# Minibinder design review: DUF1599 domain-containing protein

Target, a DUF1599 domain-containing protein: MNEKVLRHKEICDGLNELYARKNHDYGDSFHTTFVEEGLAMARIRLGDKFSRFKTLSRLSCNDRDQQQVTDESIRDTLLDLANYAIMTVLEMDAPDESHATMYAYDKPFYTVGEDK

Starting binder: MDLFEILQLGLEGRKDPEKGERFERIANRTNFEDEYQDYVRAMKFNAPPNEENKELLREMLEVMSSYGYPYTAELARSVLAEFEAQ

A model of the two together, with the target as the first chain:
């Protein structure tokens, strides 16, 4: 087994710990909003996080301290992006509490004028 | 710093480079846009479409657009349009 597989697992365990803390502190607002808005909400969260990653990844810093701060921000942004993706899958897999999302599969706003 | 203090900093940062840099540092270290998204959604369902709330939505739209949060900006624009239609 490759050492990268072990490090990948360590990062995933950390994502779970981060998720648990945020969920405990603020309740499950992601869930509540997802029930009402479906994938449109998830798209907004993921989209802006990715936009921030693009912005941060273009920055060029002359100062070692500034570069370290930028690198830490990129890491945090990517971890938040990963957690939002996982949280979206959790909501998609939730059977009873995603009734509005389930019915939205028949008429999701993003299939108007789109493929499928 | 709370959500409205961050908003005010972003507005002033459009004219004052020092404040704009402070806003970007906060943006790079926090997920403040998540709170903005939640707040705009709460306004959509619970806030009266009065002039004070419309102006708040305009300010959020301007700041989010100026600093590279196009999806939050579009959410604010959509709710503002609903308020203006009333």
């Amino acid at each position: 087994m490759n050492e990268k597989v072990l490090r990948h697992k360590e990062i995933c365990d950390g994502l779970n710990e981060l998720y648990a803390r945020k969920n405990h502190d603020y309740g499950d607002s992601f869930h509540t909003t997802f029930v009402e808005e479906g994938l449109a909400m998830a798209r907004i969260r993921l989209g802006d996080k990715f936009s921030r990653f693009k912005t941060l990844s273009r920055l060029s810093c002359n100062d070692r301290d500034q570069q370290q701060v930028t690198d830490e921000s990129i890491r945090d942004t990517l971890l938040d992006l990963a957690n939002y993706a996982i949280m979206t899958v959790l909501e998609m897999d939730a059977p009873d509490e995603s009734h509005a999302t389930m019915y939205a599969y028949d008429k999701p706003f993003y299939t108007v004028g789109e493929d499928k | 710093m709370d959500l409205f203090e961050i908003l005010q900093l972003g507005l002033e940062g459009r004219k004052d480079p020092e404040k704009g840099e402070r806003f970007e540092r906060i943006a790079n270290r926090t997920n403040f846009e998540d709170e903005y998204q939640d707040y705009v959604r709460a306004m959509k369902f619970n806030a009266p479409p009065n002039e004070e709330n419309k102006e708040l939505l305009r300010e959020m739209l301007e700041v989010m657009s100026s600093y590279g949060y196009p999806y939050t900006a579009e959410l604010a624009r959509s709710v503002l349009a609903e308020f203006e239609a009333q």

All structures and binding outcomes here are computed predictions, and none comes from an assay.

## Helices 2 and 3 and the target's charged face

Round 1 sets R29→V against the parent sequence, here the starting binder, and its predicted binding is inferior. Binder R29, in helix 2, only grazes target V69, and the variant cannot be placed reliably. So marginal a contact does not explain the loss.

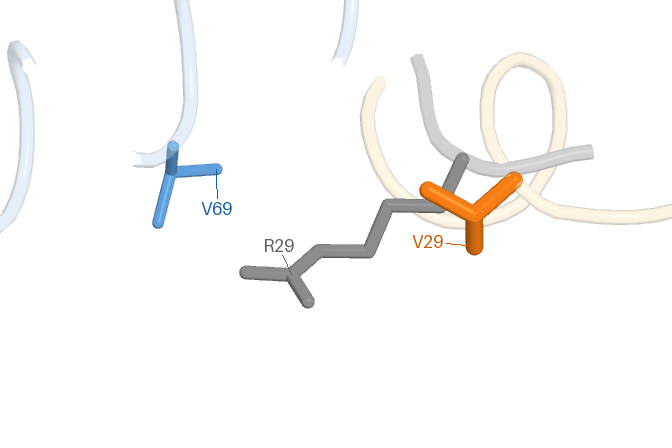
R29→V overlaid on the parent pose near target V69, with the old side chain gray, the new one orange and target residues blue. Only one of the repeated predictions is pictured each time, with dashes for its possible hydrogen bonds; the description keeps to bonds found in a majority of the models.

In round 2, with R29→D/D38→P, predicted binding suffers. Binder D38, in helix 3, forms a salt bridge with target R45. Proline removes that charge and tends to disrupt helices, which may explain the lack of a dependable pose, although R29→D could also contribute.

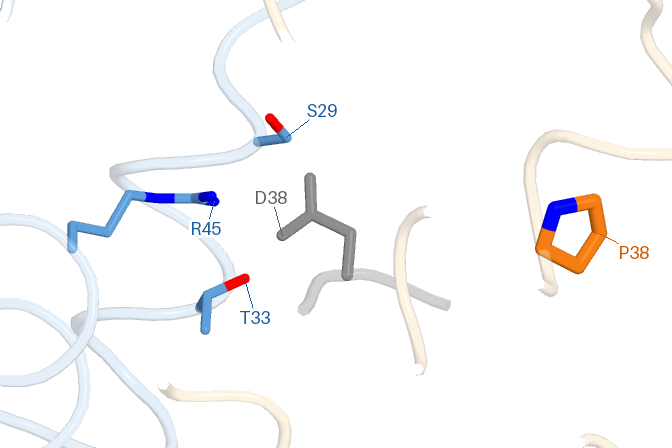
D38→P overlaid on the parent pose, with target S29, T33 and R45.

As long as round 3's Q37→F/R41→K is included, the binder is expected to underperform the parent sequence. In helix 3, Q37 rests against target I44 and hydrogen-bonds to target R45, while R41 lies across target T33, E37 and M41. Phenylalanine cannot make that bond and lysine offers less surface, but the variant's contacts are uncertain.

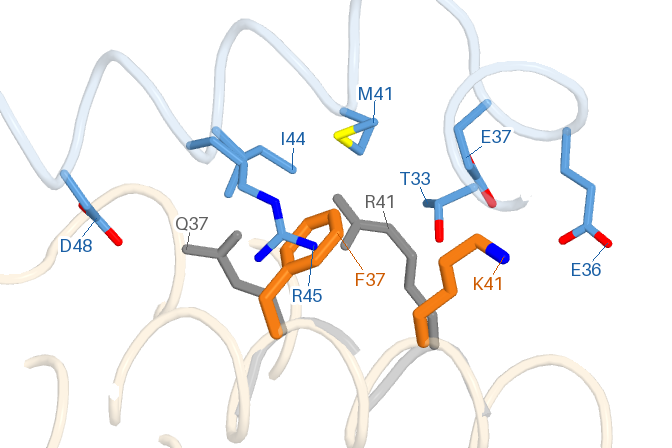
Q37→F/R41→K overlaid on the parent pose, near target T33, E37, M41, I44 and R45.

If A27→D/N31→D is applied, as in round 4, computed binding goes down. Binder A27 has no stable partner, whereas N31 hydrogen-bonds to target K49 and D80. No reliable pose emerges, but repulsion between the new D31 and target D80 is a plausible cost.

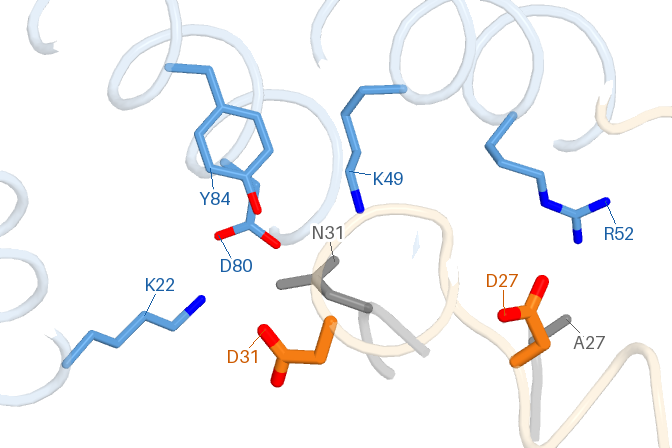
A27→D/N31→D overlaid on the parent pose, near target K49, R52 and D80.

Round 5 assesses Q37→V/P70→S, whose modelled binding is weaker than that of the parent sequence. Valine cannot keep the hydrogen bond to target R45, and serine replaces a helix 5 proline that sits against target S51. Either could matter, and the complex is too uncertain to tell.

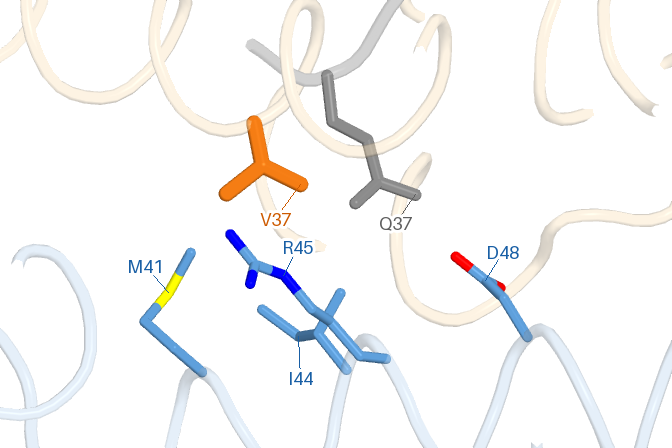
Q37→V beside target M41, I44, R45 and D48.

With E33→Y/F45→R applied in round 6, predicted binding is enhanced. Both sites lie in helix 3. Binder position 33 trades a salt bridge with target K49 for packing against it, a natural pairing of aromatic ring and long lysine chain. Binder F45 only brushes target E36 and E37, and its replacement finds no lasting partner.

The pose shifts: binder D2 and F4 reach target K107, while binder N28, N31 and D34 give up contacts with target R52, K49 and Y84, respectively. Neither mutation can be credited alone, and both enter the parent sequence.

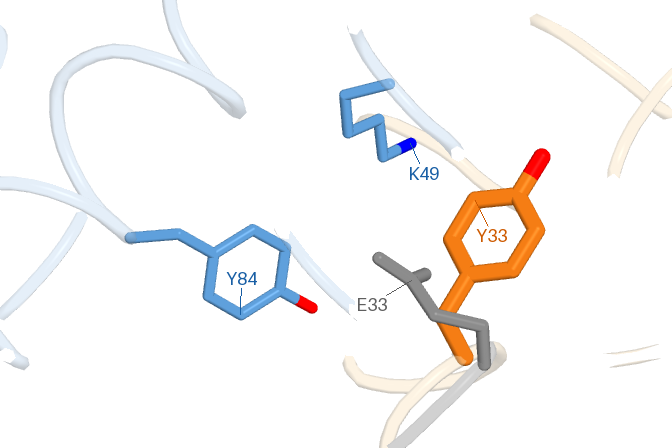
E33→Y near target K49 and Y84, with the old binder overlaid on the new pose.

## Around target D48, K49 and R52

Round 7 compares Y33→W/Y67→E with the new parent sequence, and its computed binding is far inferior. Binder Y33 leans on target K49, and Y67, in helix 4, makes a backbone hydrogen bond to target R52. Tryptophan may be too bulky, or glutamate may unsettle helix 4, but there is no trustworthy pose to check.

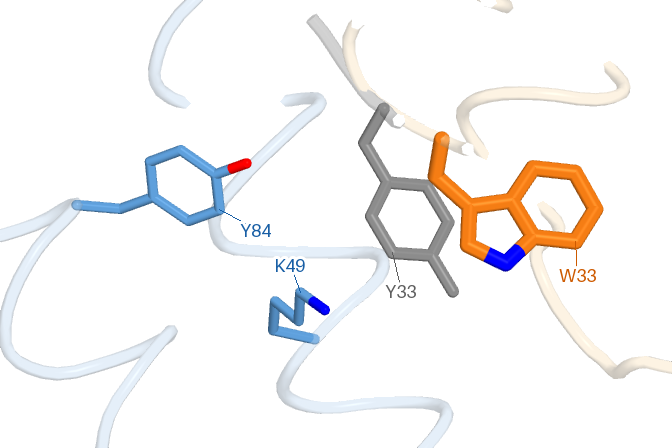
Y33→W beside target K49 and Y84.

As for T72→R in round 8, predicted binding suffers greatly. Binder T72, in helix 5, holds target D48 through both backbone and side-chain hydrogen bonds. The variant has no well-defined placement, suggesting that a small hydroxyl fits this carboxylate better than a long arginine, despite the complementary charge.

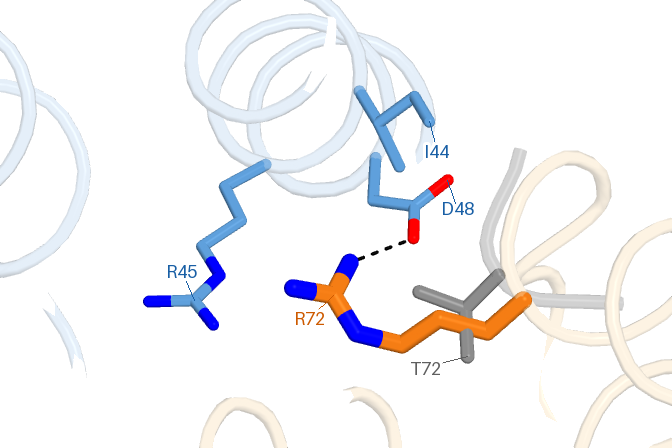
T72→R beside target I44, R45 and D48.

## Helix 1 and the flanks of the interface

As long as it carries N31→H/N46→I, the round 9 binder is expected to fall far short of the parent sequence. At one end of helix 3, N31 bonds to the backbone of target K22 and nestles against target K22 and Y26. At the other, N46 touches target F109. Either replacement could spoil a close fit, though the new contacts are unresolved.

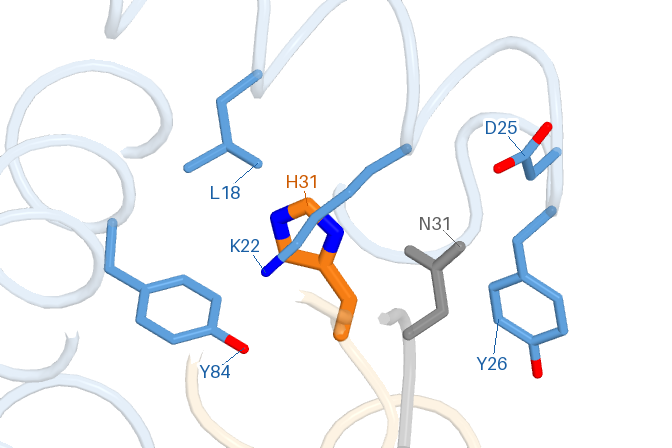
N31→H overlaid on the parent pose, near target K22, D25 and Y26.

If I6→L is applied, as in round 10, modelled binding drops sharply and the pose becomes uncertain. Binder I6, in helix 1, makes no consistent contact with the target, so the interface does not explain this result.

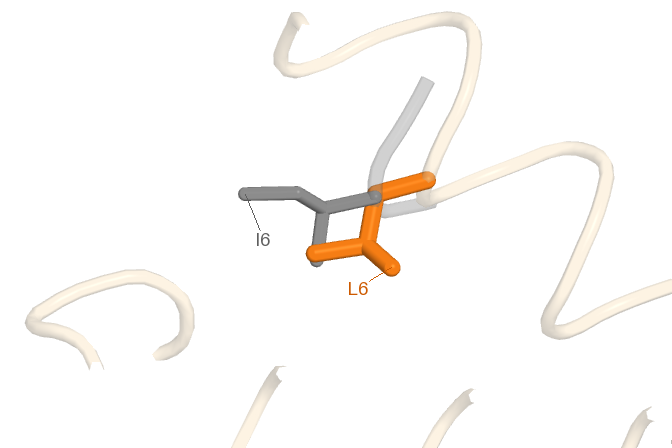
I6→L, with no target residue close enough to draw.

Round 11 examines E21→L/N28→Y, whose predicted binding is much weaker than that of the parent sequence. In helix 2, E21 touches target V69, while N28 hydrogen-bonds to target K22 and K49 and lies against target D76. A large ring may not fit that polar cluster, but the variant cannot be positioned reliably and the leucine may share the blame.

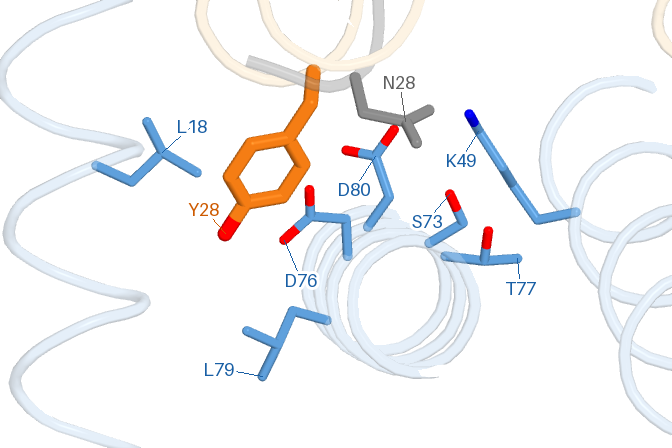
N28→Y near target K49, D76, T77 and D80.

With F4→K/Y69→F applied in round 12, computed binding is reduced. Binder F4 rests on target K107, where another lysine could be repelled. Binder Y69, in a loop, lies against target D48 and R52, charged neighbors that may favor its hydroxyl. No settled pose is available to support either reading.

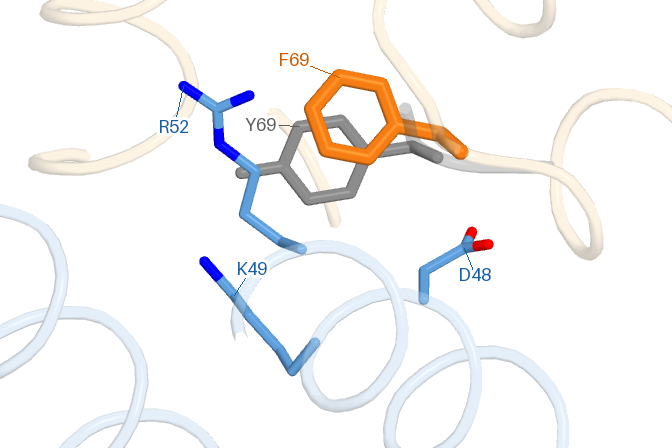
Y69→F beside target D48, K49 and R52.

## Helix 3 near target T33, E37 and M41

Round 13 sets I6→L/R41→Y against the parent sequence, and its predicted binding is far superior. Binder R41 forms a salt bridge with target E37 but sits close to the like charge of target R45. Tyrosine keeps the packing on target T33 and E37, adds target M41, and presumably relieves the repulsion. Binder position 6 still has no regular partner, and since I6→L alone fares much worse, the gain points to the tyrosine.

The pose shifts, releasing helix 1 from target K107. The backbones of binder A27 and N28 now bond to target R52, and N28 meets target L56. Both mutations are carried forward.

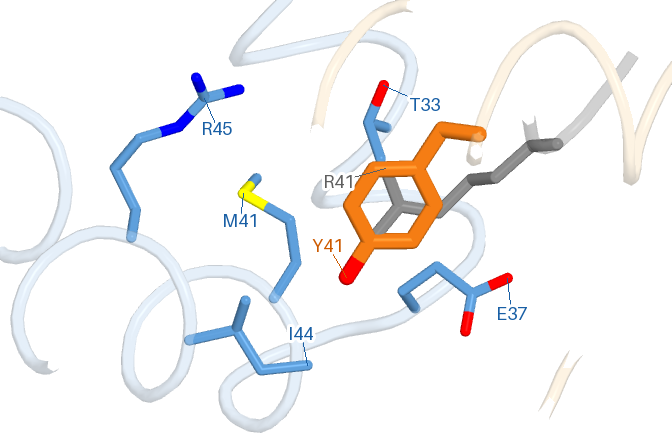
R41→Y among target T33, E37, M41, I44 and R45.

In round 14, with D38→T/R45→K, modelled binding suffers badly. Binder position 38 exchanges its salt bridge to target R45 for a hydrogen bond and touches target Y105. At binder position 45, lysine keeps the salt bridge that arginine now makes with target E36, but loses the hydrogen bond to target T33. The pose also moves, breaking the helix 2 backbone bonds to target R52. Each loss could contribute.

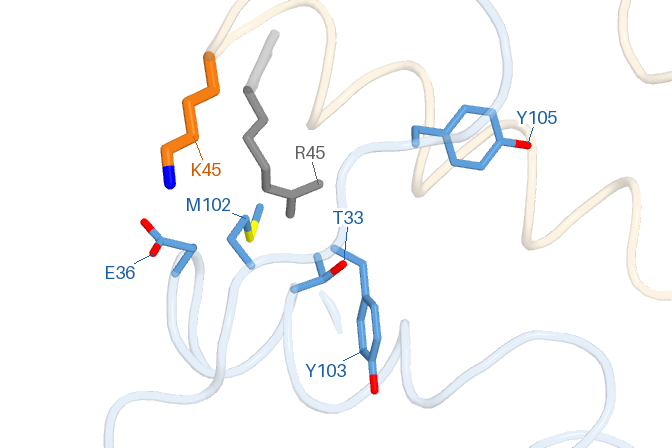
Binder R45→K near target T33, E36 and Y105.

## The start of helix 3 and its neighbors

As long as round 15's Y33→F/D34→S is included, the binder is predicted to underperform the parent sequence. Binder Y33 lies against target D48, K49 and R52 and hydrogen-bonds to that lysine, whereas phenylalanine holds no stable contact. Binder D34 forms salt bridges with target R45 and K49, while serine merely touches the arginine. The pose shifts, and the missing polar groups are a likely cause of the decline.

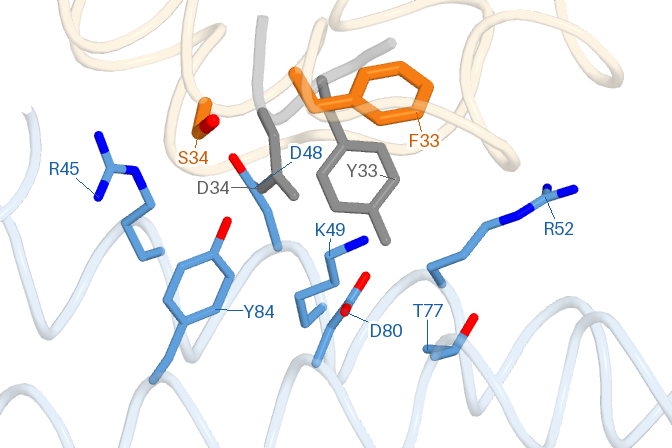
Y33→F/D34→S near target R45, D48, K49 and R52.

If Y33→H is applied alone, as in round 16, computed binding goes up. Histidine keeps the packing on target D48 and K49 and the hydrogen bond to the latter, and now hydrogen-bonds to target R52 as well. Its compact ring, with two nitrogens, seems to suit this charged cluster, even though binder N31 loses a bond to target D80. The mutation joins the parent sequence.

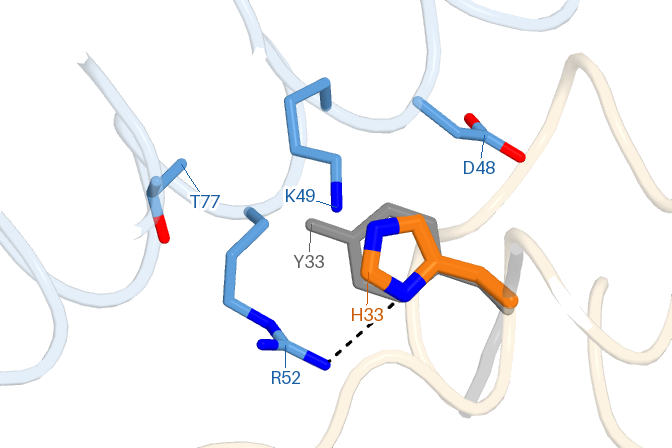
Y33→H among target D48, K49, R52 and T77.

Round 17 assesses T30→Y/Y41→E, whose predicted binding is far weaker than that of the parent sequence. The binder adopts a different pose, in which loop position 30 gives up its backbone bond to target R52 and meets target V112. Glutamate at binder position 41 loses the packing on target T33 and M41 and sits against target E37, where like charges probably repel.

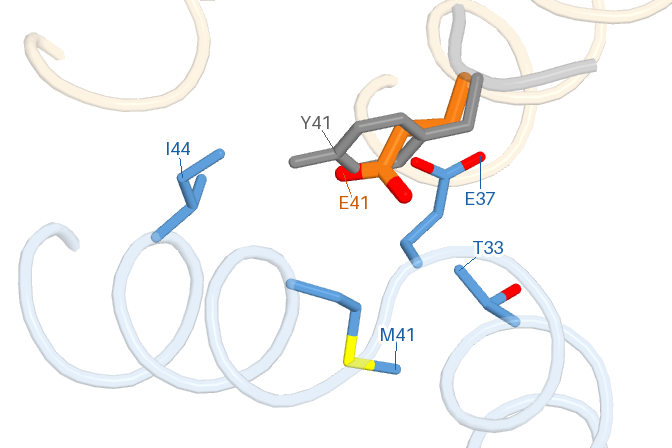
Y41→E near target T33, E37 and M41, with the old binder overlaid on the new pose.

With H33→S/Y71→F applied in round 18, modelled binding is reduced. Serine only skims target D48 and loses both hydrogen bonds, to target K49 and R52. In helix 5, phenylalanine preserves tyrosine's contacts with target I44, G47 and D48. The pose shifts and backbone bonds to target R52 are lost. Serine is the likelier cause, although it is not tested alone.

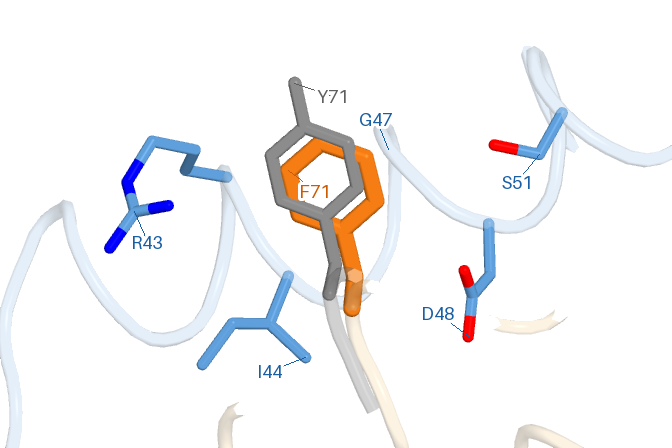
Y71→F near target I44, G47 and D48.

Round 19 compares R29→V/D34→W with the parent sequence, and its computed binding is far inferior. Binder R29 now rests on target V69. Binder D34, although near the like charge of target D80, pairs with target K49 and hydrogen-bonds to target Y84. Tryptophan removes the charge and may crowd the site, but no credible pose results, and R29→V is already unfavorable in round 1.

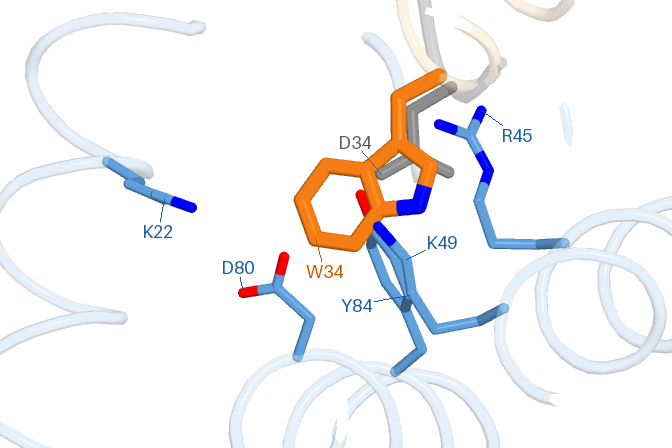
D34→W overlaid on the parent pose, near target K49, D80 and Y84.

## The whole interface

The best design is the round 16 variant, which differs from the start by I6→L/E33→H/R41→Y/F45→R. It is predicted to bind far better than the starting binder, with a confidently modelled interface.

Final binder: MDLFELLQLGLEGRKDPEKGERFERIANRTNFHDEYQDYVYAMKRNAPPNEENKELLREMLEVMSSYGYPYTAELARSVLAEFEAQ

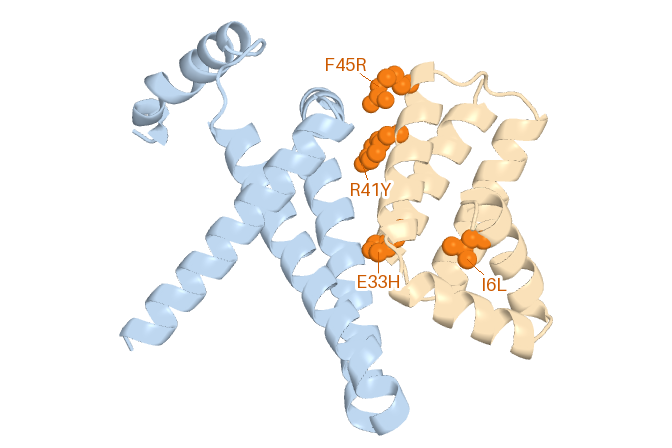
The final complex, with the target pale blue, the binder pale orange and side chains that differ from the start as orange spheres.

The predictions favor an interface carried by binder helix 3. Position 33 does best with a compact polar ring that bonds to target K49 and R52, and position 41 with a neutral aromatic across target T33, E37 and M41. These two preferences have the most direct support. Paired mutations also suggest keeping acids at binder positions 34 and 38, facing target K49 and R45, glutamine at 37 against target I44 and R45, and arginine at 45 reaching target T33 and E36.

In helix 5, the models favor a small hydroxyl at position 72 for target D48, while binder Y71 and L75 cover target I44. The backbones of binder A27, N28 and T30 hold target R52, and binder K44 and E74 add salt bridges to target E37 and R43.

The predictions argue against charge at binder position 41, arginine at 72, tryptophan at 33 or 34, and proline at 38. They also caution against treating peripheral sites as free to change, since R29→V and I6→L each lower predicted binding on their own.